Variants of a nanobody against a BTB domain-containing protein

The target was a BTB domain-containing protein from Euteleostomi: MTGMTSPEKASSSKKKGERKCASKEEYRQLSGIMGVMNNLRKQGTLCDVSLVVQGKHFSAHRVVLAAASPFFSLMFTTRMMESMSHEVELRSAEPEIIELLIEFIYTARISVNSSNVQSLLDAANQYQIEPVKKMCVEFLKGQIDPTNCLGITALADCMD

The starting binder was this nanobody, numbered sequentially along its chain: QVQLQESGGGLVQPGGSLRLSCAASGFTSGVSMMSWVRQAPGEGREWVSYIMSNGAFIYYARSVKGRFTIARDNVKNTLYLLMDSLKSDDTAVYYCARRTMDINTFVRTEHWGQGTQVTVSS

Predicted complex (target, then binder):
């Protein structure tokens, strides 16, 4: 599924993404591949790991998880993993939160809201999914009350 | 610089218990894995157990599951391995190891302790 991304040639509207070395054709190629990978994941096809969270199973591809997360990269590049096979029990996170993180890894889409932001931030920090961590921090900073700006800013910087 | 020092090894009879400790200093930033690895005479290395982050993932080798417990004390910066129901096959030098991956570059570094001998014999 193609994203809503449109070319922004007019100006430097997104400084960090302004000159991403990808043309429209390159973007289509990469997002198309990831879309197929996400369909394969949902079908359980070619999956080589099952993340187990409080008894719920989430099939995935090790190479995709490792590319998106230093936590999974370190885990899956440890040689002893060859003997433990397919199931990896993750602790300290809710199944709903892990499912959101997996969806983000494959699609770059995630809904951050006031009811899930703390749990997402905690999990994104533990499993090192930096873009989600940043989105959660920005969401929390966006709740700053102008009349209490300095105190809230100091607390948010401390949390980050 | 990271330094790791194991202690708590010794001679114990089958069915006995030991607690190994690994004092760690000189931490660096990044994702970390703290591990216990053992090597019996003439054998290759075997990863016994490891803990990632503050317990987000814990692994036990099949040979030790249910008998060994890994734990981490972040205040003392100490890694533990509680070994119960010890068998002669558990005889080995036990090493503490720390692997870290940089969150930006994905460069992996690794540090090892000097090891502590565990001997299980009657």
């Amino acid at each position: 599924m193609t994203g809503m991304t449109s070319p922004e040639k007019a100006s430097s509207s997104k400084k960090k993404g302004e000159r991403k070395c990808a043309s429209k054709e390159e973007y289509r190629q990469l997002s198309g591949i990831m879309g197929v990978m996400n369909n394969l994941r949902k079908q359980g096809t070619l999956c080589d790991v099952s993340l187990v969270v409080q008894g719920k199973h989430f099939s995935a591809h090790r190479v995709v998880l490792a590319a998106a997360s230093p936590f999974f990269s370190l885990m899956f590049t440890t040689r002893m993993m060859e003997s433990m096979s397919h199931e990896v029990e993750l602790r300290s996170a809710e199944p709903e939160i892990i499912e959101l993180l997996i969806e983000f890894i494959y699609t770059a889409r995630i809904s951050v809201n006031s009811s899930n932001v703390q749990s997402l931030l905690d999990a994104a920090n533990q499993y090192q999914i930096e873009p989600v961590k940043k989105m959660c921090v920005e969401f929390l900073k966006g709740q700053i009350d102008p009349t209490n700006c300095l105190g809230i800013t100091a607390l948010a910087d401390c949390m980050d | 610089q990271v330094q790791l020092q194991e202690s708590g090894g010794g001679l114990v009879q089958p069915g006995g218990s030991l607690r190994l400790s690994c004092a760690a200093s000189g931490f660096t930033s990044g994702v970390s894995m703290m591990s216990w690895v053992r090597q019996a005479p003439g054998e290759g290395r075997e990863w016994v157990s490891y803990i990632m982050s503050n317990g987000a993932f814990i692994y036990y080798a099949r040979s030790v599951k249910g008998r060994f417990t890994i734990a981490r004390d972040n205040v003392k910066n100490t890694l533990y391995l509680l070994m119960d129901s010890l068998k002669s096959d558990d005889t080995a030098v036990y090493y503490c190891a720390r692997r870290t991956m940089d969150i930006n570059t994905f460069v992996r570094t690794e540090h090892w302790g000097q090891g502590t001998q565990v001997t299980v014999s009657s």

All structures and binding effects described here were predicted by computation, and none was measured.

Trial 1. A56T drew a call of no real difference in predicted binding. In the binder's CDR2, alanine had rested against target F71 and Y127 and shared a backbone hydrogen bond with target R91. Threonine exchanged these for contact with target Q126, while binder M52 lost target M75. The contacts did not explain why this cost so little, and the starting design remained the current lead.

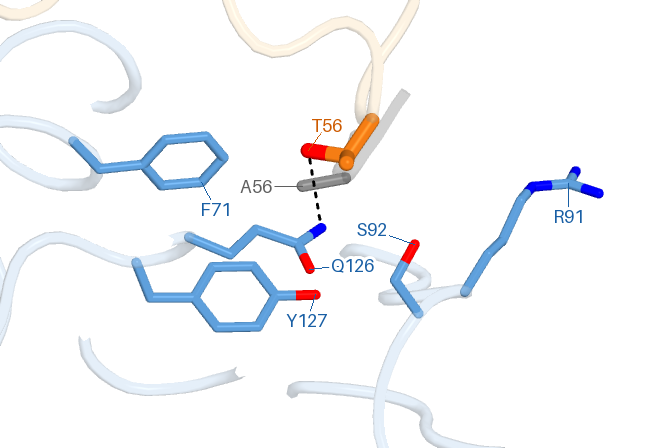
Binder edit A56T, with the old side chain in gray, the new one in orange, and target F71, R91, Q126 and Y127 in blue. Here and below, any dashes link polar atoms that lie close in one sampled model; a bond that most other predictions lack is treated as absent in the text.

Trial 2. The predicted change in binding for F106R was an increase. This CDR3 phenylalanine had lain against target S69, P70 and S73. Arginine kept the P70 contact and formed hydrogen bonds to the backbone of target A66 and A67. Carbonyls near the end of a helix often lack partners, so a long side chain that donates hydrogen bonds probably suited this spot. The edit was carried forward.

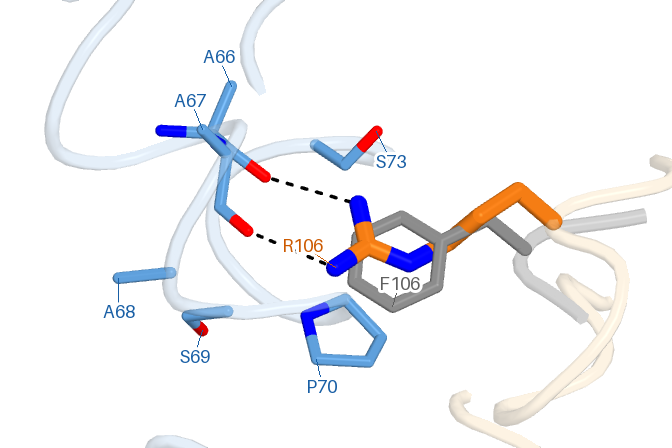
Binder edit F106R beside target A66, A67, S69, P70 and S73.

Trial 3. Where Y50T was made, the binder's predicted affinity climbed. Both side chains touched target M80 from CDR2, so the differences lay around them. Binder W47 gained target R79, binder F57 reached M80, and binder R99 bonded to the backbone of target L74, although binder R108 lost its bond to the backbone of target T77. The smaller threonine may have let the binder settle more closely around M80. It joined the current lead.

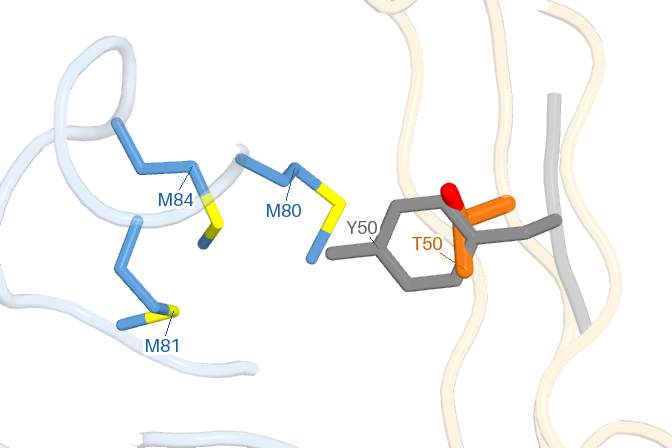
Binder edit Y50T with target M80, M81 and M84.

Trial 4. With I103T in place, the target was predicted to be engaged about as well as by the current lead. Isoleucine in CDR3 had leaned on target Q128, and threonine made a hydrogen bond to the same residue. Glutamine offers both a short carbon chain and a polar amide, so one interaction plausibly stood in for the other. The edit was not kept.

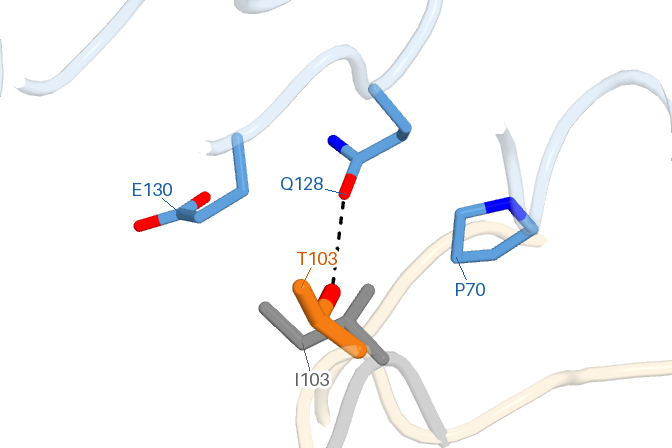
Binder edit I103T near target P70, Q128 and E130.

Trial 5. For S32I, the call was better predicted binding. The CDR1 serine had only grazed target L74, and isoleucine had no lasting contact with the target. Binder R99 and R108 also lost their interactions with L74, so the contacts did not account for the gain. Isoleucine may have helped to support the loop from within the nanobody, but that was conjecture. The edit was carried forward.

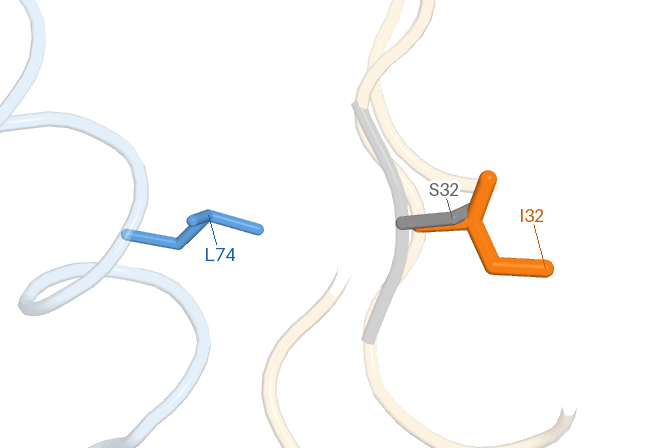
Binder edit S32I with target L74.

Trial 6. The computed change in binding for M52L with R106Q was a decrease. In CDR2, leucine kept target F71 and M75 but lost L74, which the longer methionine had reached. In CDR3, glutamine held neither arginine's bonds to the backbone of target A66 and A67 nor its contact with P70, though binder R108 gained a bond to target S73. Shorter reach could have mattered at either site, and the trial did not separate them. Both edits were dropped.

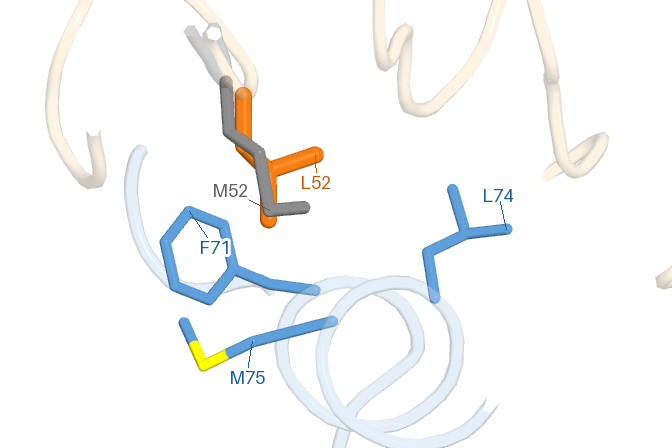
Binder edit M52L beside target F71, L74 and M75.

Trial 7. Where V31Y and Y59D were made together, predicted affinity fell sharply. Tyrosine at CDR1 position 31 kept target F71, L74 and Q128 but lost P70. In CDR2, Y59 had covered target M80 and M84 and bonded to S83, whereas aspartate merely brushed M84. Binder T50 and F57 lost M80 as well, despite some new contacts elsewhere. A short, charged side chain was probably a poor partner for these methionines, but either edit could have contributed. Neither was kept.

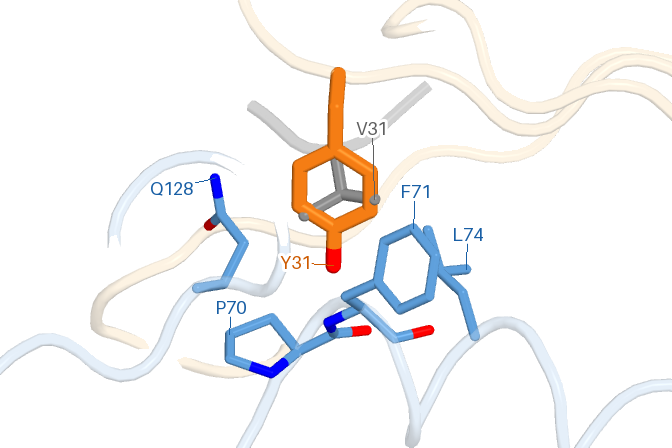
Binder edit V31Y among target P70, F71, L74 and Q128.

Trial 8. With T50Y and R106F in place, modelled engagement of the target was far worse than by the current lead. Both edits restored starting residues. Tyrosine made no stable target contact, and binder F57 and Y59 lost target M80. Phenylalanine returned to target S69, P70 and S73, giving up the backbone bonds to A66 and A67. The result agreed with the separate gains in trials 2 and 3, and the binder retained T50 and R106.

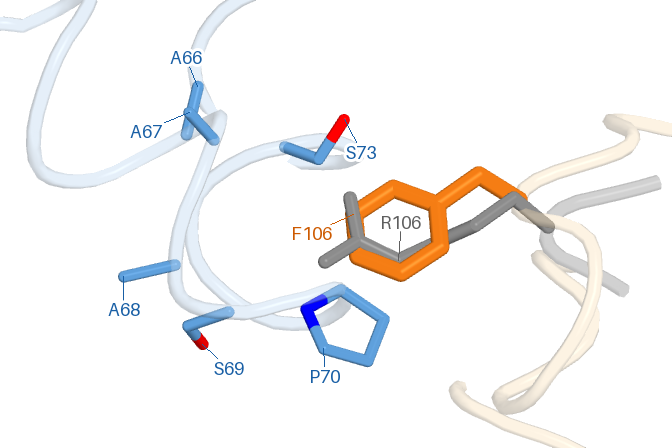
Binder edit R106F beside target A66, A67, S69, P70 and S73.

Trial 9. V31L drew a call of worse predicted binding. Valine had touched target P70, F71, L74 and Q128, while leucine held only F71 and L74, and binder M52 lost L74. New hydrogen bonds from binder N54 and R99 apparently did not compensate. As the tyrosine in trial 7 had also lost P70, compact valine seemed to fit this patch better than larger side chains. The edit was set aside.

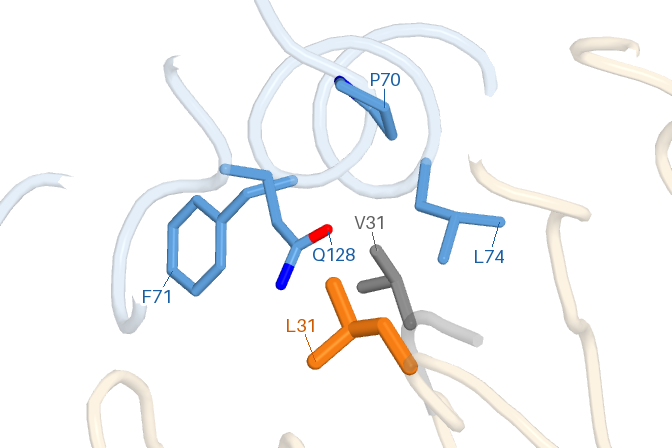
Binder edit V31L among target P70, F71, L74 and Q128.

Trial 10. The predicted change in binding for A56W with R99F was an increase. Tryptophan preserved the backbone bond to target R91 and the contacts with Q126 and Y127. It left target F71, spread over S92, A93, D122 and A123, and added a bond from its own backbone to Y127. In CDR3, R99 had only skimmed target L74 and T78, whereas phenylalanine rested on T78. Binder S53 also gained target Q126, and binder M33 gained target M80. Broader packing may have helped, as may removing a positive charge that had started out near target R79. Both edits were carried forward, with the credit unassigned.

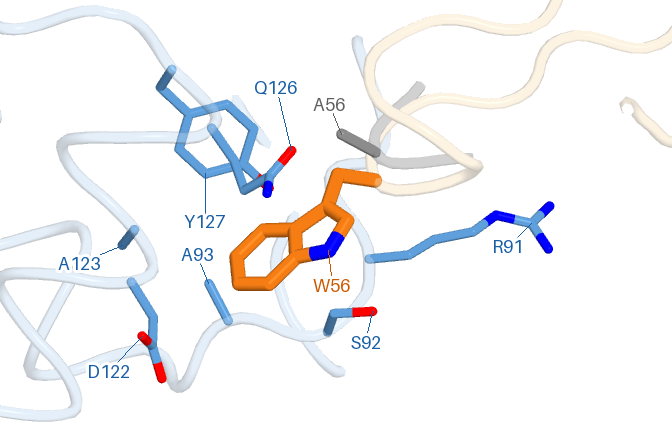
Binder edit A56W with target R91, S92, A93, D122, A123, Q126 and Y127.

Trial 11. Where R106W was made, the binder's computed affinity was essentially preserved. Tryptophan gave up arginine's bonds to the target backbone but lay across A67, A68, S69, P70 and S73, while binder R108 stopped packing against target T77. The large ring, covering more of this surface than phenylalanine had, may have offset the missing bonds. The current lead kept arginine.

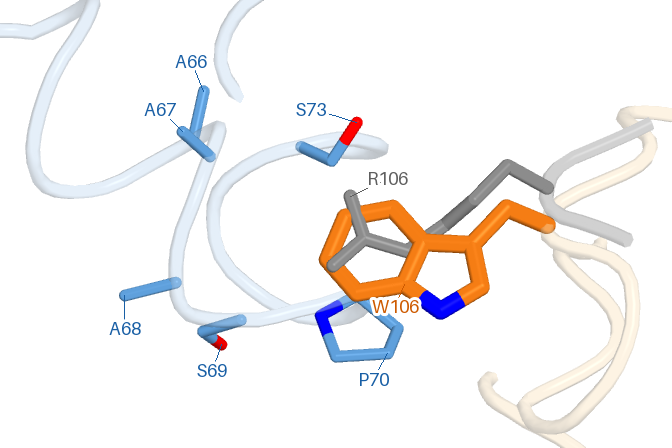
Binder edit R106W beside target A66 through P70 and S73.

Trial 12. With M101F in place, the target was predicted to be engaged less well than by the current lead. The CDR3 methionine had fitted along target P70, S73 and L74 on a helix face. Phenylalanine lost S73, which bonded to binder R108 instead. Binder I103 also lost target Q128, and binder R106 lost its bonds to target A66 and A67. The rigid ring probably displaced a loop that flexible methionine had allowed to sit closely. The edit was dropped.

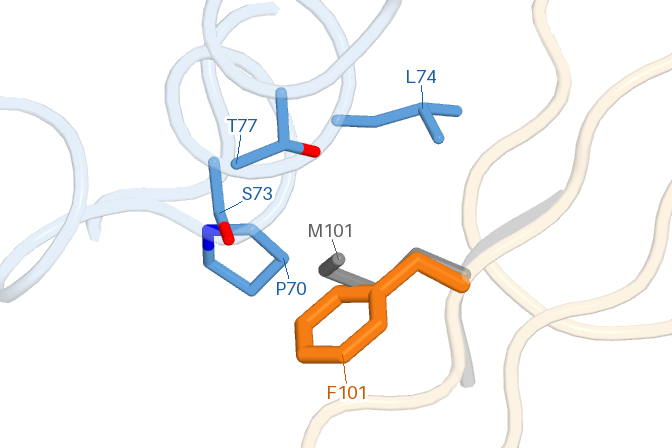
Binder edit M101F with target P70, S73, L74 and T77.

Trial 13. For S53Q, the call was no appreciable difference in predicted binding. Both CDR2 residues bonded to the backbone of target Q126. Glutamine traded packing on Q126 for packing on target F71, and binder R108 no longer rested against target T77. With the Q126 bond intact, the exchange appeared roughly even, and serine stayed.

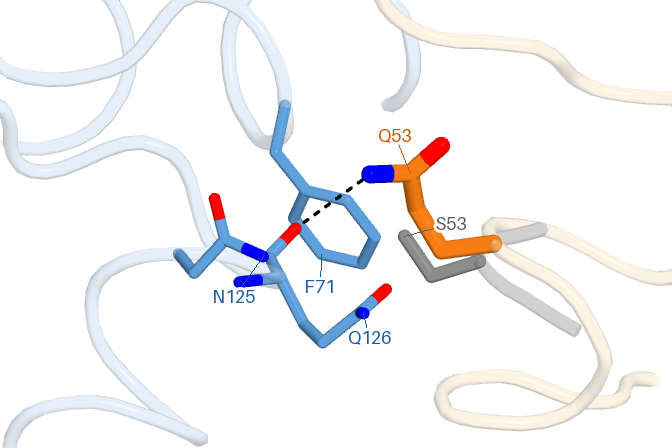
Binder edit S53Q near target F71, N125 and Q126.

Trial 14. The modelled change in binding for R106H was a decrease. Histidine lost the backbone bonds to target A66 and A67 and scarcely reached P70, while binder W56 lost its backbone bond to target Y127. Histidine seemed too short to bond as arginine had and too small to cover the surface as tryptophan had. The current lead was unchanged.

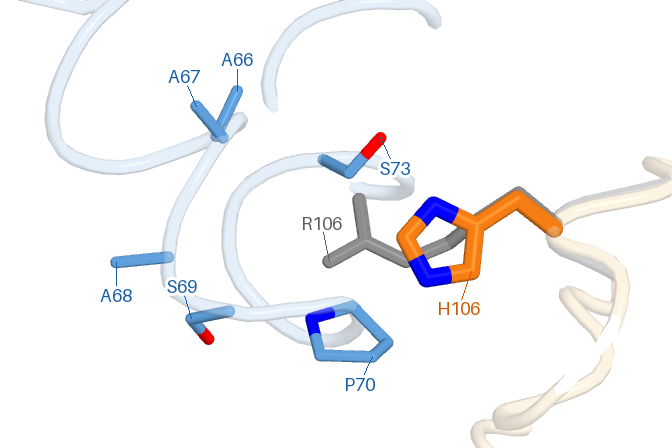
Binder edit R106H beside target A66, A67 and P70.

Trial 15. Where W56N was made, predicted affinity held about level. Asparagine lost tryptophan's contacts with target S92, A93, D122 and A123, but kept the R91 backbone bond and still touched Y127. It also reached target F71 and bonded to the backbone of Q126, as binder S53 let go of that residue. These interactions may have replaced the ring's packing, or R99F may have supplied much of the gain in trial 10. The edit was not adopted.

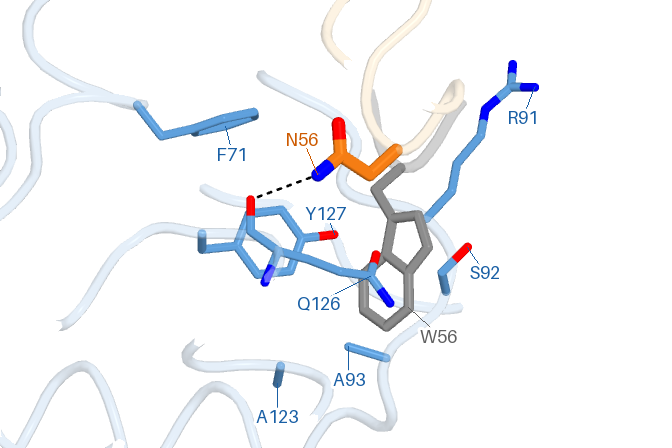
Binder edit W56N with target F71, R91, Q126 and Y127.

The best design overall carried S32I, Y50T, A56W, R99F and F106R. It was predicted to bind far better than the start, and its interface was modelled with confidence.

Its sequence was: QVQLQESGGGLVQPGGSLRLSCAASGFTSGVIMMSWVRQAPGEGREWVSTIMSNGWFIYYARSVKGRFTIARDNVKNTLYLLMDSLKSDDTAVYYCARFTMDINTRVRTEHWGQGTQVTVSS

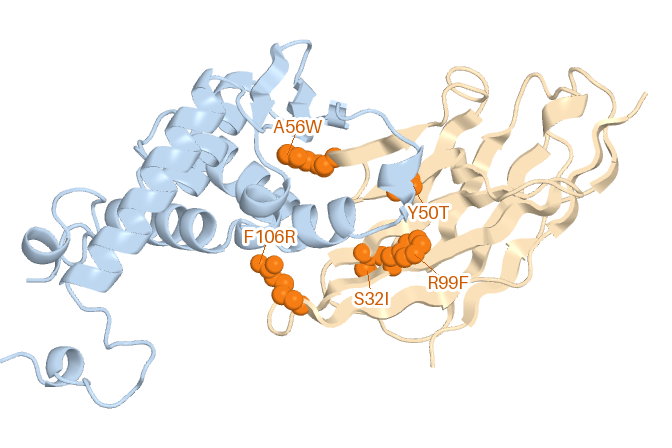
The whole final complex, with the target in pale blue, the binder in pale orange, and side chains that differ from the start as orange spheres.

The predictions favored a largely hydrophobic interface with hydrogen bonds around it. Binder V31, M33, M52 and M101 covered the target helix bearing P70, F71, L74 and M75, with compact valine preferred at 31 and flexible methionine at 101. Binder W47, T50, F57 and Y59 gathered around target M80, where a small residue at 50 appeared to leave room for its aromatic neighbors.

At binder position 106, the models favored either arginine bonding to the backbone of target A66 and A67 or tryptophan covering the adjoining surface. Position 56 accepted tryptophan or asparagine alongside binder F99, each keeping the backbone bond to target R91. Isoleucine was preferred at binder position 32 without a steady target contact, while 53 and 103 tolerated the polar replacements tried.

The predictions argued against larger side chains at binder position 31, tyrosine at 50, phenylalanine at 101, and histidine or phenylalanine at 106. Leucine at 52, aspartate at 59 and glutamine at 106 also looked unfavorable, though each was tried only together with another edit.